Designing an antibody Fv against a DsrE family protein

The target is a DsrE family protein from Cuniculiplasma, possibly a single domain of it. The site is a mostly helical surface with both hydrophobic and charged side chains.

Target sequence: MTETKIIFIISSGLEQKEKALTGLRMAINMKQKNRVSDVRVLFFGPSQEMIAKGDEMIDGMLKEATDAGIYKTACVFIADNKKISEPLKSKNINLEPAGEVLAKALQEGYVPITF

Starting Fv: VH: EVQLQQSGAELVRPGSSVKISCKGSGYTFTDLIMNWVKQRPGQGLEWIGQIDAYDGDTNYNGKFKGKATLTADKSSSTAYMQLSSLTSEDSAVYFCASYPLWMSPSDTFWGQGTSVTVSS VL: DIVLTQSPASLTVSLGQRATISCRASESVTSYKYSFLHWYQQKPGQPPKLLIYRASKLESGIPARFSGSGSRTDFTLTINPVEADDVATYYCQQTLGGLSTFGGGTKLEIK

Predicted starting complex, target first:
Amino acid sequence: MTETKIIFIISSGLEQKEKALTGLRMAINMKQKNRVSDVRVLFFGPSQEMIAKGDEMIDGMLKEATDAGIYKTACVFIADNKKISEPLKSKNINLEPAGEVLAKALQEGYVPITF
Amino acid sequence: EVQLQQSGAELVRPGSSVKISCKGSGYTFTDLIMNWVKQRPGQGLEWIGQIDAYDGDTNYNGKFKGKATLTADKSSSTAYMQLSSLTSEDSAVYFCASYPLWMSPSDTFWGQGTSVTVSS
Amino acid sequence: DIVLTQSPASLTVSLGQRATISCRASESVTSYKYSFLHWYQQKPGQPPKLLIYRASKLESGIPARFSGSGSRTDFTLTINPVEADDVATYYCQQTLGGLSTFGGGTKLEIK
């Protein structure tokens, strides 16, 4: 049987912070409760600046995602252009070309969900 | 496909200002980073600055701070560059170039160039 | 500002020969495994055309006789074999941190 795998694309930033964090919470819950066989998160767009800035809640959720074994990425080009690469890496977020991340996930059978 | 159409040639007097435009189509304008590049006759390329069409954030080459002002108008999908206090050194072709912020320069699209001639 | 120094300033080659153009950066333009260094071709009266991005990746539609290599501060554009259509000026560009500079250019001519 084909196992379900999900990649959460979280694009919402500070103006829609609650939406972005709802997506991140769902990703963590689905992984922790074994509702799917794998979960990945791609921070892509305004979310990258929000995550880089962070706060107690955001940083705690990122730690929960790491502890759950969720692979987290952000777009390296956005990170470089906005000068937020170091903050993102310090939070265990891998910097990769977002288009390549998404294309590879789709080829490997990940279902994309966006927030 | 992204297409960038720049405003026409300008003949202007020293000490005046000029505002040139770069209209994007074929892509969501707010996804673009709009760059401006100067090229004097027979000379190389000089980066002026960039503007993020999403939030208006700008980065400038220090040599052009105070000379160039970059703006973007989401409603008309148009980026603008204003050059102030013009001198003969500002006579050049000015290019706009864009790419989506998330992709990289690899999908850079260039306008046709706008010739600015500053003459007394 | 990161200064890009291209060499040579001009280059004359025969058809079918190998042309090599160097670009040296005053500071590393490689960050997090990605080089923010790109190569352009410009013919008179035209805007620049992207050839190579991120040091070594060939842009779509560009012939495979163009290639790029290097990292950190030292980069090379190679054209092999040189064809008549390659008469142009070549520029390197760095885009690290959302601040950009161009090299001074290298004019390629066919003898």

Antibody residues are marked heavy or light and numbered sequentially along each chain; all other residues are the target's. Every structure and binding effect here is computed, and would need experiments to confirm it.

At the start, CDR-H2 faces Lys82 and Pro46, while CDR-H3 lies against Phe44, Phe77, Ile78 and Asn81. The light chain reaches from Val76 and Asp80 out to Lys89 and Glu100. The starting Fv is the first lead.

1. Light Y32H, computed against the current lead, is flat for binding. In CDR-L1, light Tyr32 rests on Ser85 and Lys89 and hydrogen-bonds to Glu86. Histidine keeps Lys89 and trades the other contacts for Val76 and Leu95. The new packing may offset the lost hydrogen bond. The lead is unchanged.

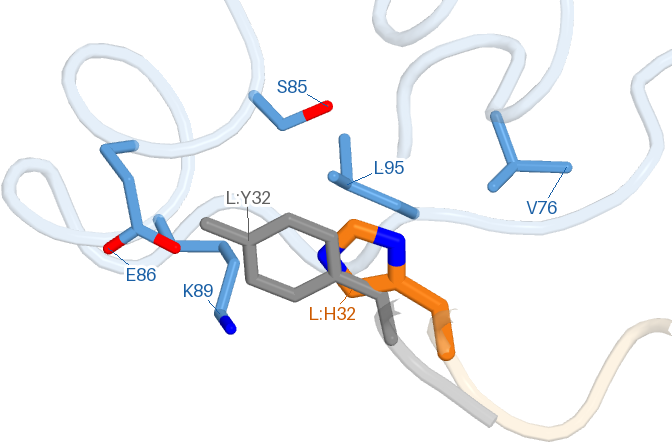
Light Y32H near target Val76, Ser85, Glu86, Lys89 and Leu95, with the old side chain gray, the new one orange and target residues blue. The close-ups each come from a single predicted structure, whose polar contacts are dashed; the description keeps to bonds found in a majority of the models.

2. Where light G98T is made, predicted affinity falls sharply. Light Gly98 in CDR-L3 only grazes Asp80 and Asn81, and the threonine variant cannot be placed reliably on the target. The loop may need glycine's small size or backbone freedom here, so glycine stays.

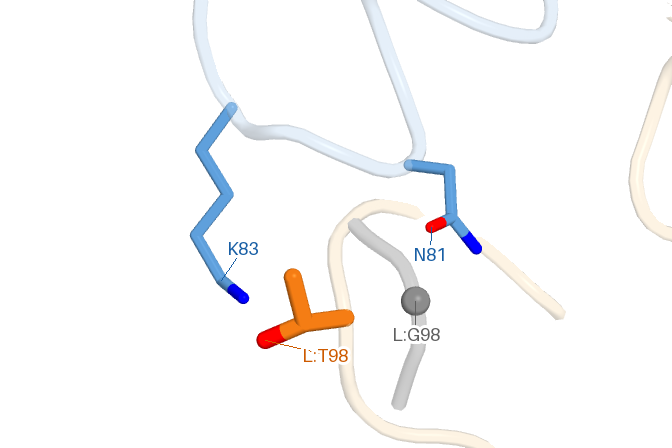
Light G98T overlaid on the lead's pose, with target Asn81 and Lys83.

3. Our model estimates that light Y34V boosts binding. Light Tyr34 in CDR-L1 lies against Val76 and Pro97, whereas valine touches only Val76. Elsewhere, heavy Pro105 gains contact with Phe77 and heavy Tyr54 leaves Pro46. A compact hydrophobic side chain may let the neighbouring loops settle better around Val76 and Phe77. This variant becomes the current lead.

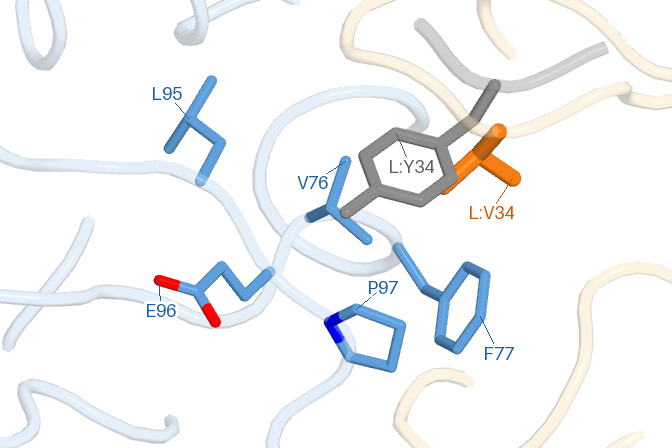
Light Y34V with target Val76, Phe77, Leu95, Glu96 and Pro97.

4. Light L96I is predicted to be binding-neutral. Leucine and isoleucine both just brush Asp80 from CDR-L3, consistent with a position that tolerates a change in branching. The lead keeps leucine.

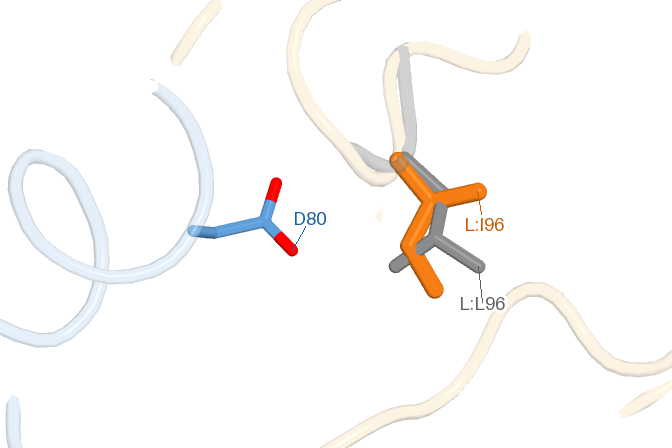
Light L96I beside target Asp80.

5. Computed against the current lead, light R54Y is negative for binding. Light Arg54 in CDR-L2 both leans on Phe77 and forms a salt bridge with Glu100. Tyrosine keeps only the Phe77 contact. Light Lys57 picks up Glu100, while a hydrogen bond from heavy Asn59 to Lys83 disappears. The substitute bridge apparently falls short of what arginine offers, and the mutation is dropped.

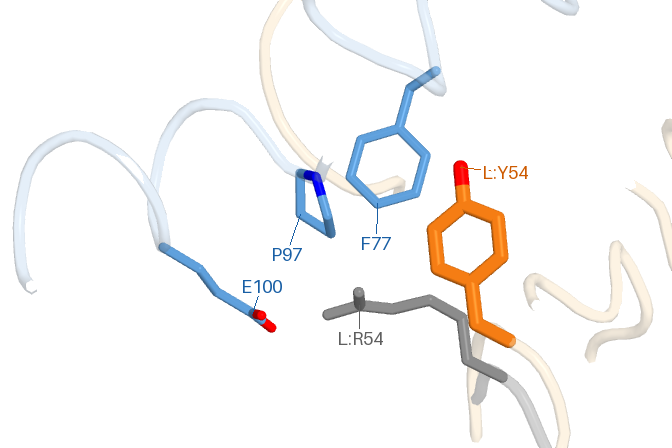
Light R54Y with target Phe77, Pro97 and Glu100.

6. With heavy P105Y/light R54F, predicted affinity drops steeply. In CDR-H3, heavy Tyr105 meets Gly99 instead of Phe77. Light Phe54 stays on Phe77 but cannot pair with Glu100, which again turns to light Lys57. Heavy Tyr54 regains Pro46, but heavy Trp102 loses Ile78 and heavy Asn59 loses Lys83. Either mutation could be responsible, although losing the arginine echoes step 5. Neither is kept.

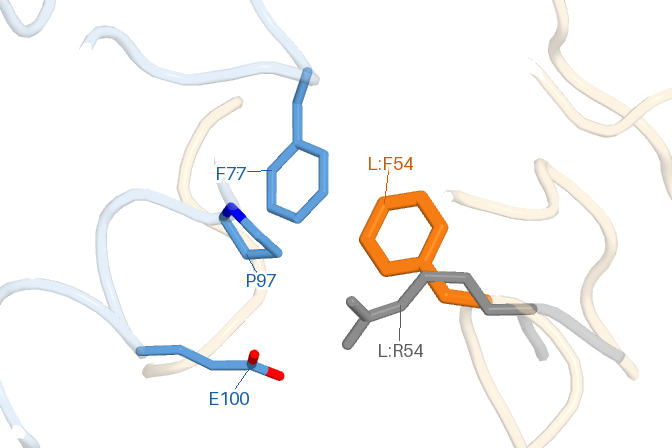
Light R54F with target Phe77, Pro97 and Glu100.

7. Our model estimates that heavy W102G/S104G improves binding. In CDR-H3, heavy Trp102 packs against Phe44 and Ile78, while its glycine replacement only skims Phe44, Cys75 and Phe77. Heavy position 104 barely reaches Phe77 either way. Heavy Tyr54 returns to Pro46, and the light Gly97 backbone gains a hydrogen bond to Lys83. A slimmer, more flexible loop may help the other loops seat, though the two mutations cannot be credited separately. Both enter the current lead.

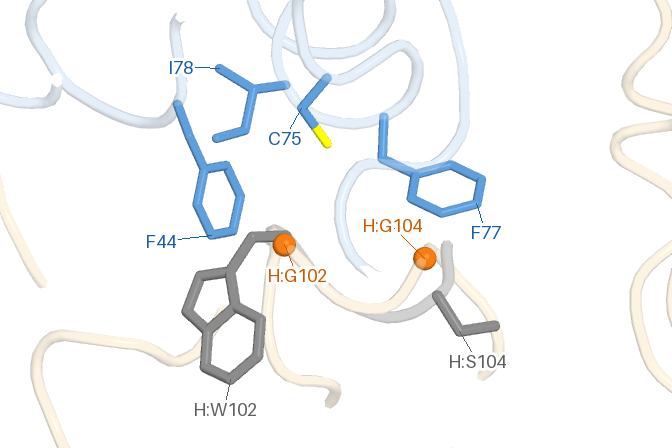
Heavy W102G/S104G with target Phe44, Cys75, Phe77 and Ile78.

8. Heavy G104Y/light F36E is predicted to be a major loss for binding. In the lead, heavy Gly104 sits at the edge of Phe77 and light Phe36 in CDR-L1 rests on Asp80. The variant has no dependable pose. Tyrosine could crowd CDR-H3 and glutamate could repel Asp80, but these possibilities cannot be separated. The lead stands.

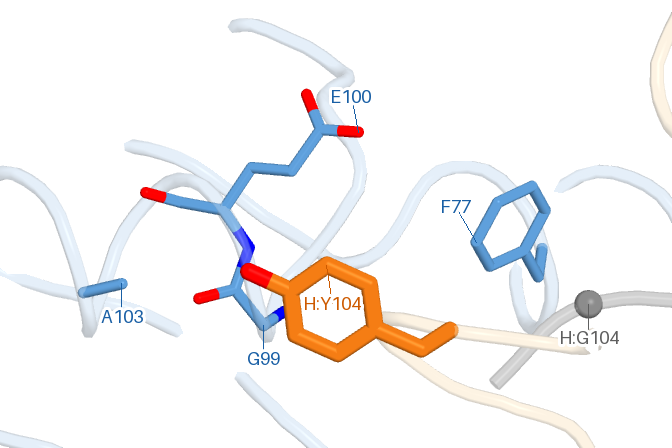
Heavy G104Y overlaid on the lead's pose, with target Phe77, Gly99, Glu100 and Ala103.

9. Heavy N59S/light F36Y, computed against the current lead, is negative for binding. Heavy Asn59 in CDR-H2 lightly touches Asn81 and Lys83, whereas the shorter serine makes no lasting contact. Light Tyr36 rests on Asp80 just as phenylalanine does. These small differences do not clearly explain the result, and both mutations are discarded.

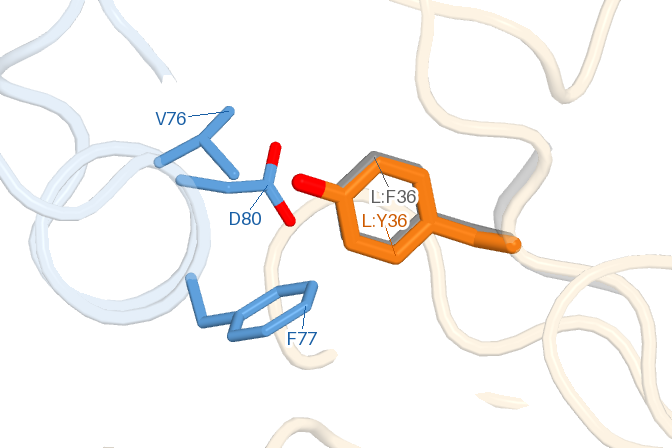
Light F36Y with target Val76, Phe77 and Asp80.

10. Where heavy G104R/light G97P is introduced, expected affinity plunges. The light Gly97 backbone in CDR-L3 hydrogen-bonds to Asp80 and Lys83. Proline lacks an amide hydrogen and constrains the backbone, so it could disrupt this arrangement. Arginine also adds bulk and charge beside Phe77. No reliable pose emerges to show which matters, and both glycines stay.

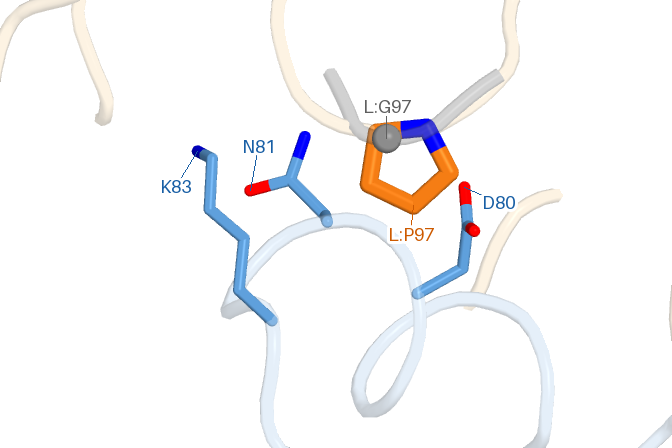
Light G97P overlaid on the lead's pose, with target Asp80, Asn81 and Lys83.

11. Our model estimates that light Y32F/R54Y greatly diminishes binding. Light Phe32 preserves packing on Ser85, Lys89 and Leu95 but lacks the hydroxyl that bonds to Glu86. Light Tyr54 keeps Phe77 and cedes Glu100 to light Lys57, while heavy Gln50 gains a hydrogen bond to Asn81. The loss exceeds that in step 5, hinting that the hydroxyl helps, but the lead has changed since then and histidine did without that bond in step 1. The pair is set aside.

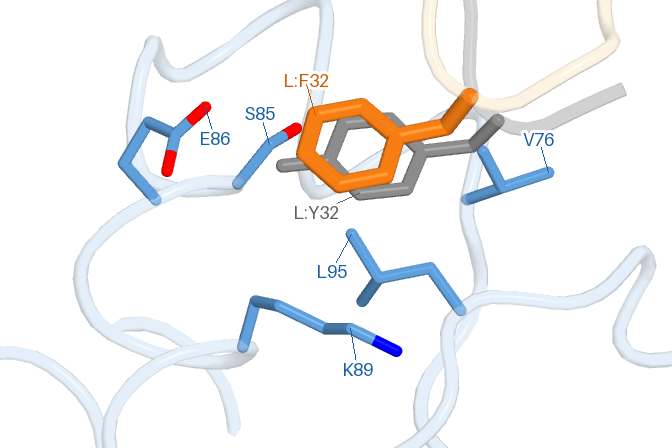
Light Y32F with target Val76, Ser85, Glu86, Lys89 and Leu95.

12. Heavy G102Y is a predicted loss for binding. Tyrosine restores the packing on Phe44 and Ile78 that tryptophan once made, and heavy Gln50 bonds to Asn81, but heavy Pro105 comes off Phe77. This single mutation suggests that a large ring here costs more in loop fit than it earns in contact. Glycine is retained.

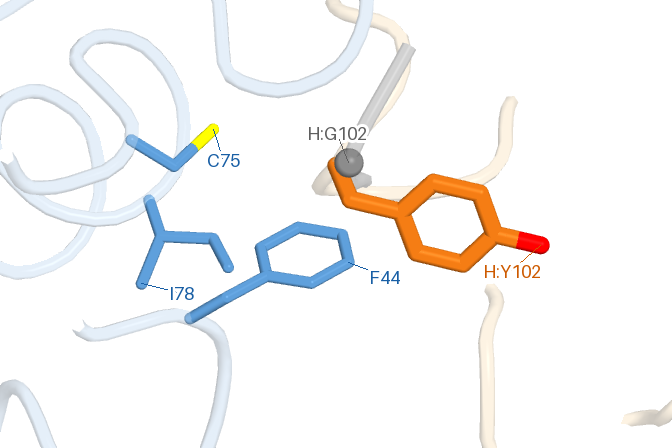
Heavy G102Y with target Phe44, Cys75 and Ile78.

13. Computed against the current lead, heavy L101P/light S31R is negative for binding. Heavy Leu101 in CDR-H3 nestles against Ile78 and Asn81, whereas proline merely grazes Phe44. Light position 31 in CDR-L1 makes no consistent contact as serine or arginine. New contacts from heavy Gln50 to Asn81, light Tyr32 to Val76 and light Phe36 to Phe77 do not compensate. Lost leucine packing is a plausible cause, though it is not tested alone. The lead is unchanged.

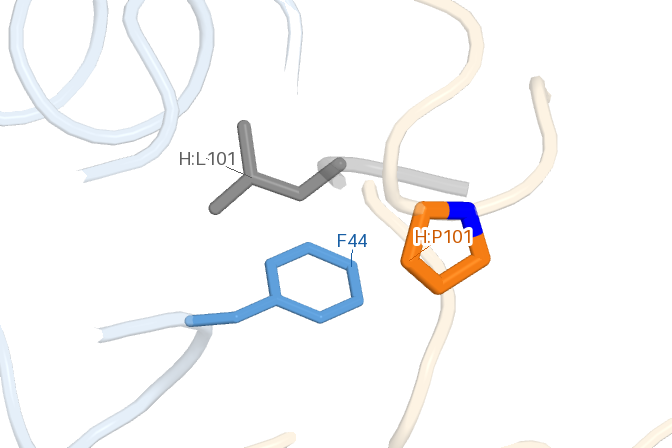
Heavy L101P near target Phe44, with the previous binder overlaid on the new pose.

14. With heavy D55N/light F36I, predicted affinity declines sharply. Heavy Asp55 in CDR-H2 forms a salt bridge with Lys82 despite sitting near the like-charged Glu49. Asparagine removes that repulsion but also the bridge. Light Ile36 hardly reaches Asp80, and light Val34 loses Val76, although light Ser31 gains a hydrogen bond to Asp80. Weaker charge pairing and looser packing may both contribute. Neither mutation is kept.

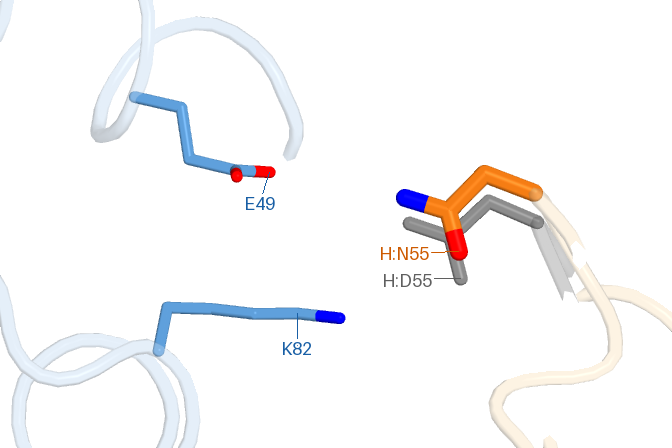
Heavy D55N with target Glu49 and Lys82.

The best design overall is the lead from step 7, carrying light Y34V and heavy W102G/S104G. It is predicted to bind far better than the starting Fv, with moderate confidence in the modelled interface.

Final Fv: VH: EVQLQQSGAELVRPGSSVKISCKGSGYTFTDLIMNWVKQRPGQGLEWIGQIDAYDGDTNYNGKFKGKATLTADKSSSTAYMQLSSLTSEDSAVYFCASYPLGMGPSDTFWGQGTSVTVSS VL: DIVLTQSPASLTVSLGQRATISCRASESVTSYKVSFLHWYQQKPGQPPKLLIYRASKLESGIPARFSGSGSRTDFTLTINPVEADDVATYYCQQTLGGLSTFGGGTKLEIK

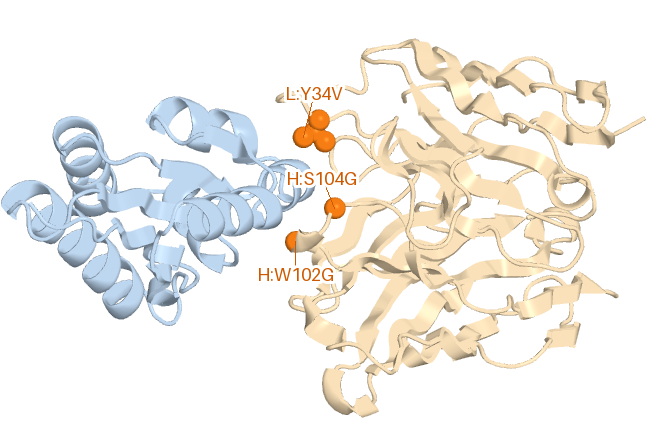
The final complex, with the target pale blue, the binder pale orange and side chains that differ from the start as orange spheres.

For this target, the predictions favor compact hydrophobic packing flanked by charge pairs. Light Val34 covers Val76, heavy Pro105 meets Phe77, heavy Leu101 sits on Ile78 and Asn81, and heavy Tyr54 reaches Pro46. Acidic heavy Asp52, Asp55 and Asp57 surround Lys82, while light Arg54 serves both Phe77 and Glu100. Light Phe36 rests on Asp80, and the light Gly97 backbone bonds to Asp80 and Lys83. Light position 32 accepts a polar ring, either tyrosine or histidine.

The predictions also favor glycine at heavy 102 and 104 and at light 97 and 98. They argue against large rings at heavy 102 or light 34, and against an aromatic in place of light Arg54. Support for keeping heavy Asp55, Leu101, Gly104 and Pro105 and light Phe36 and Gly97 is less direct, because each is changed only alongside another mutation.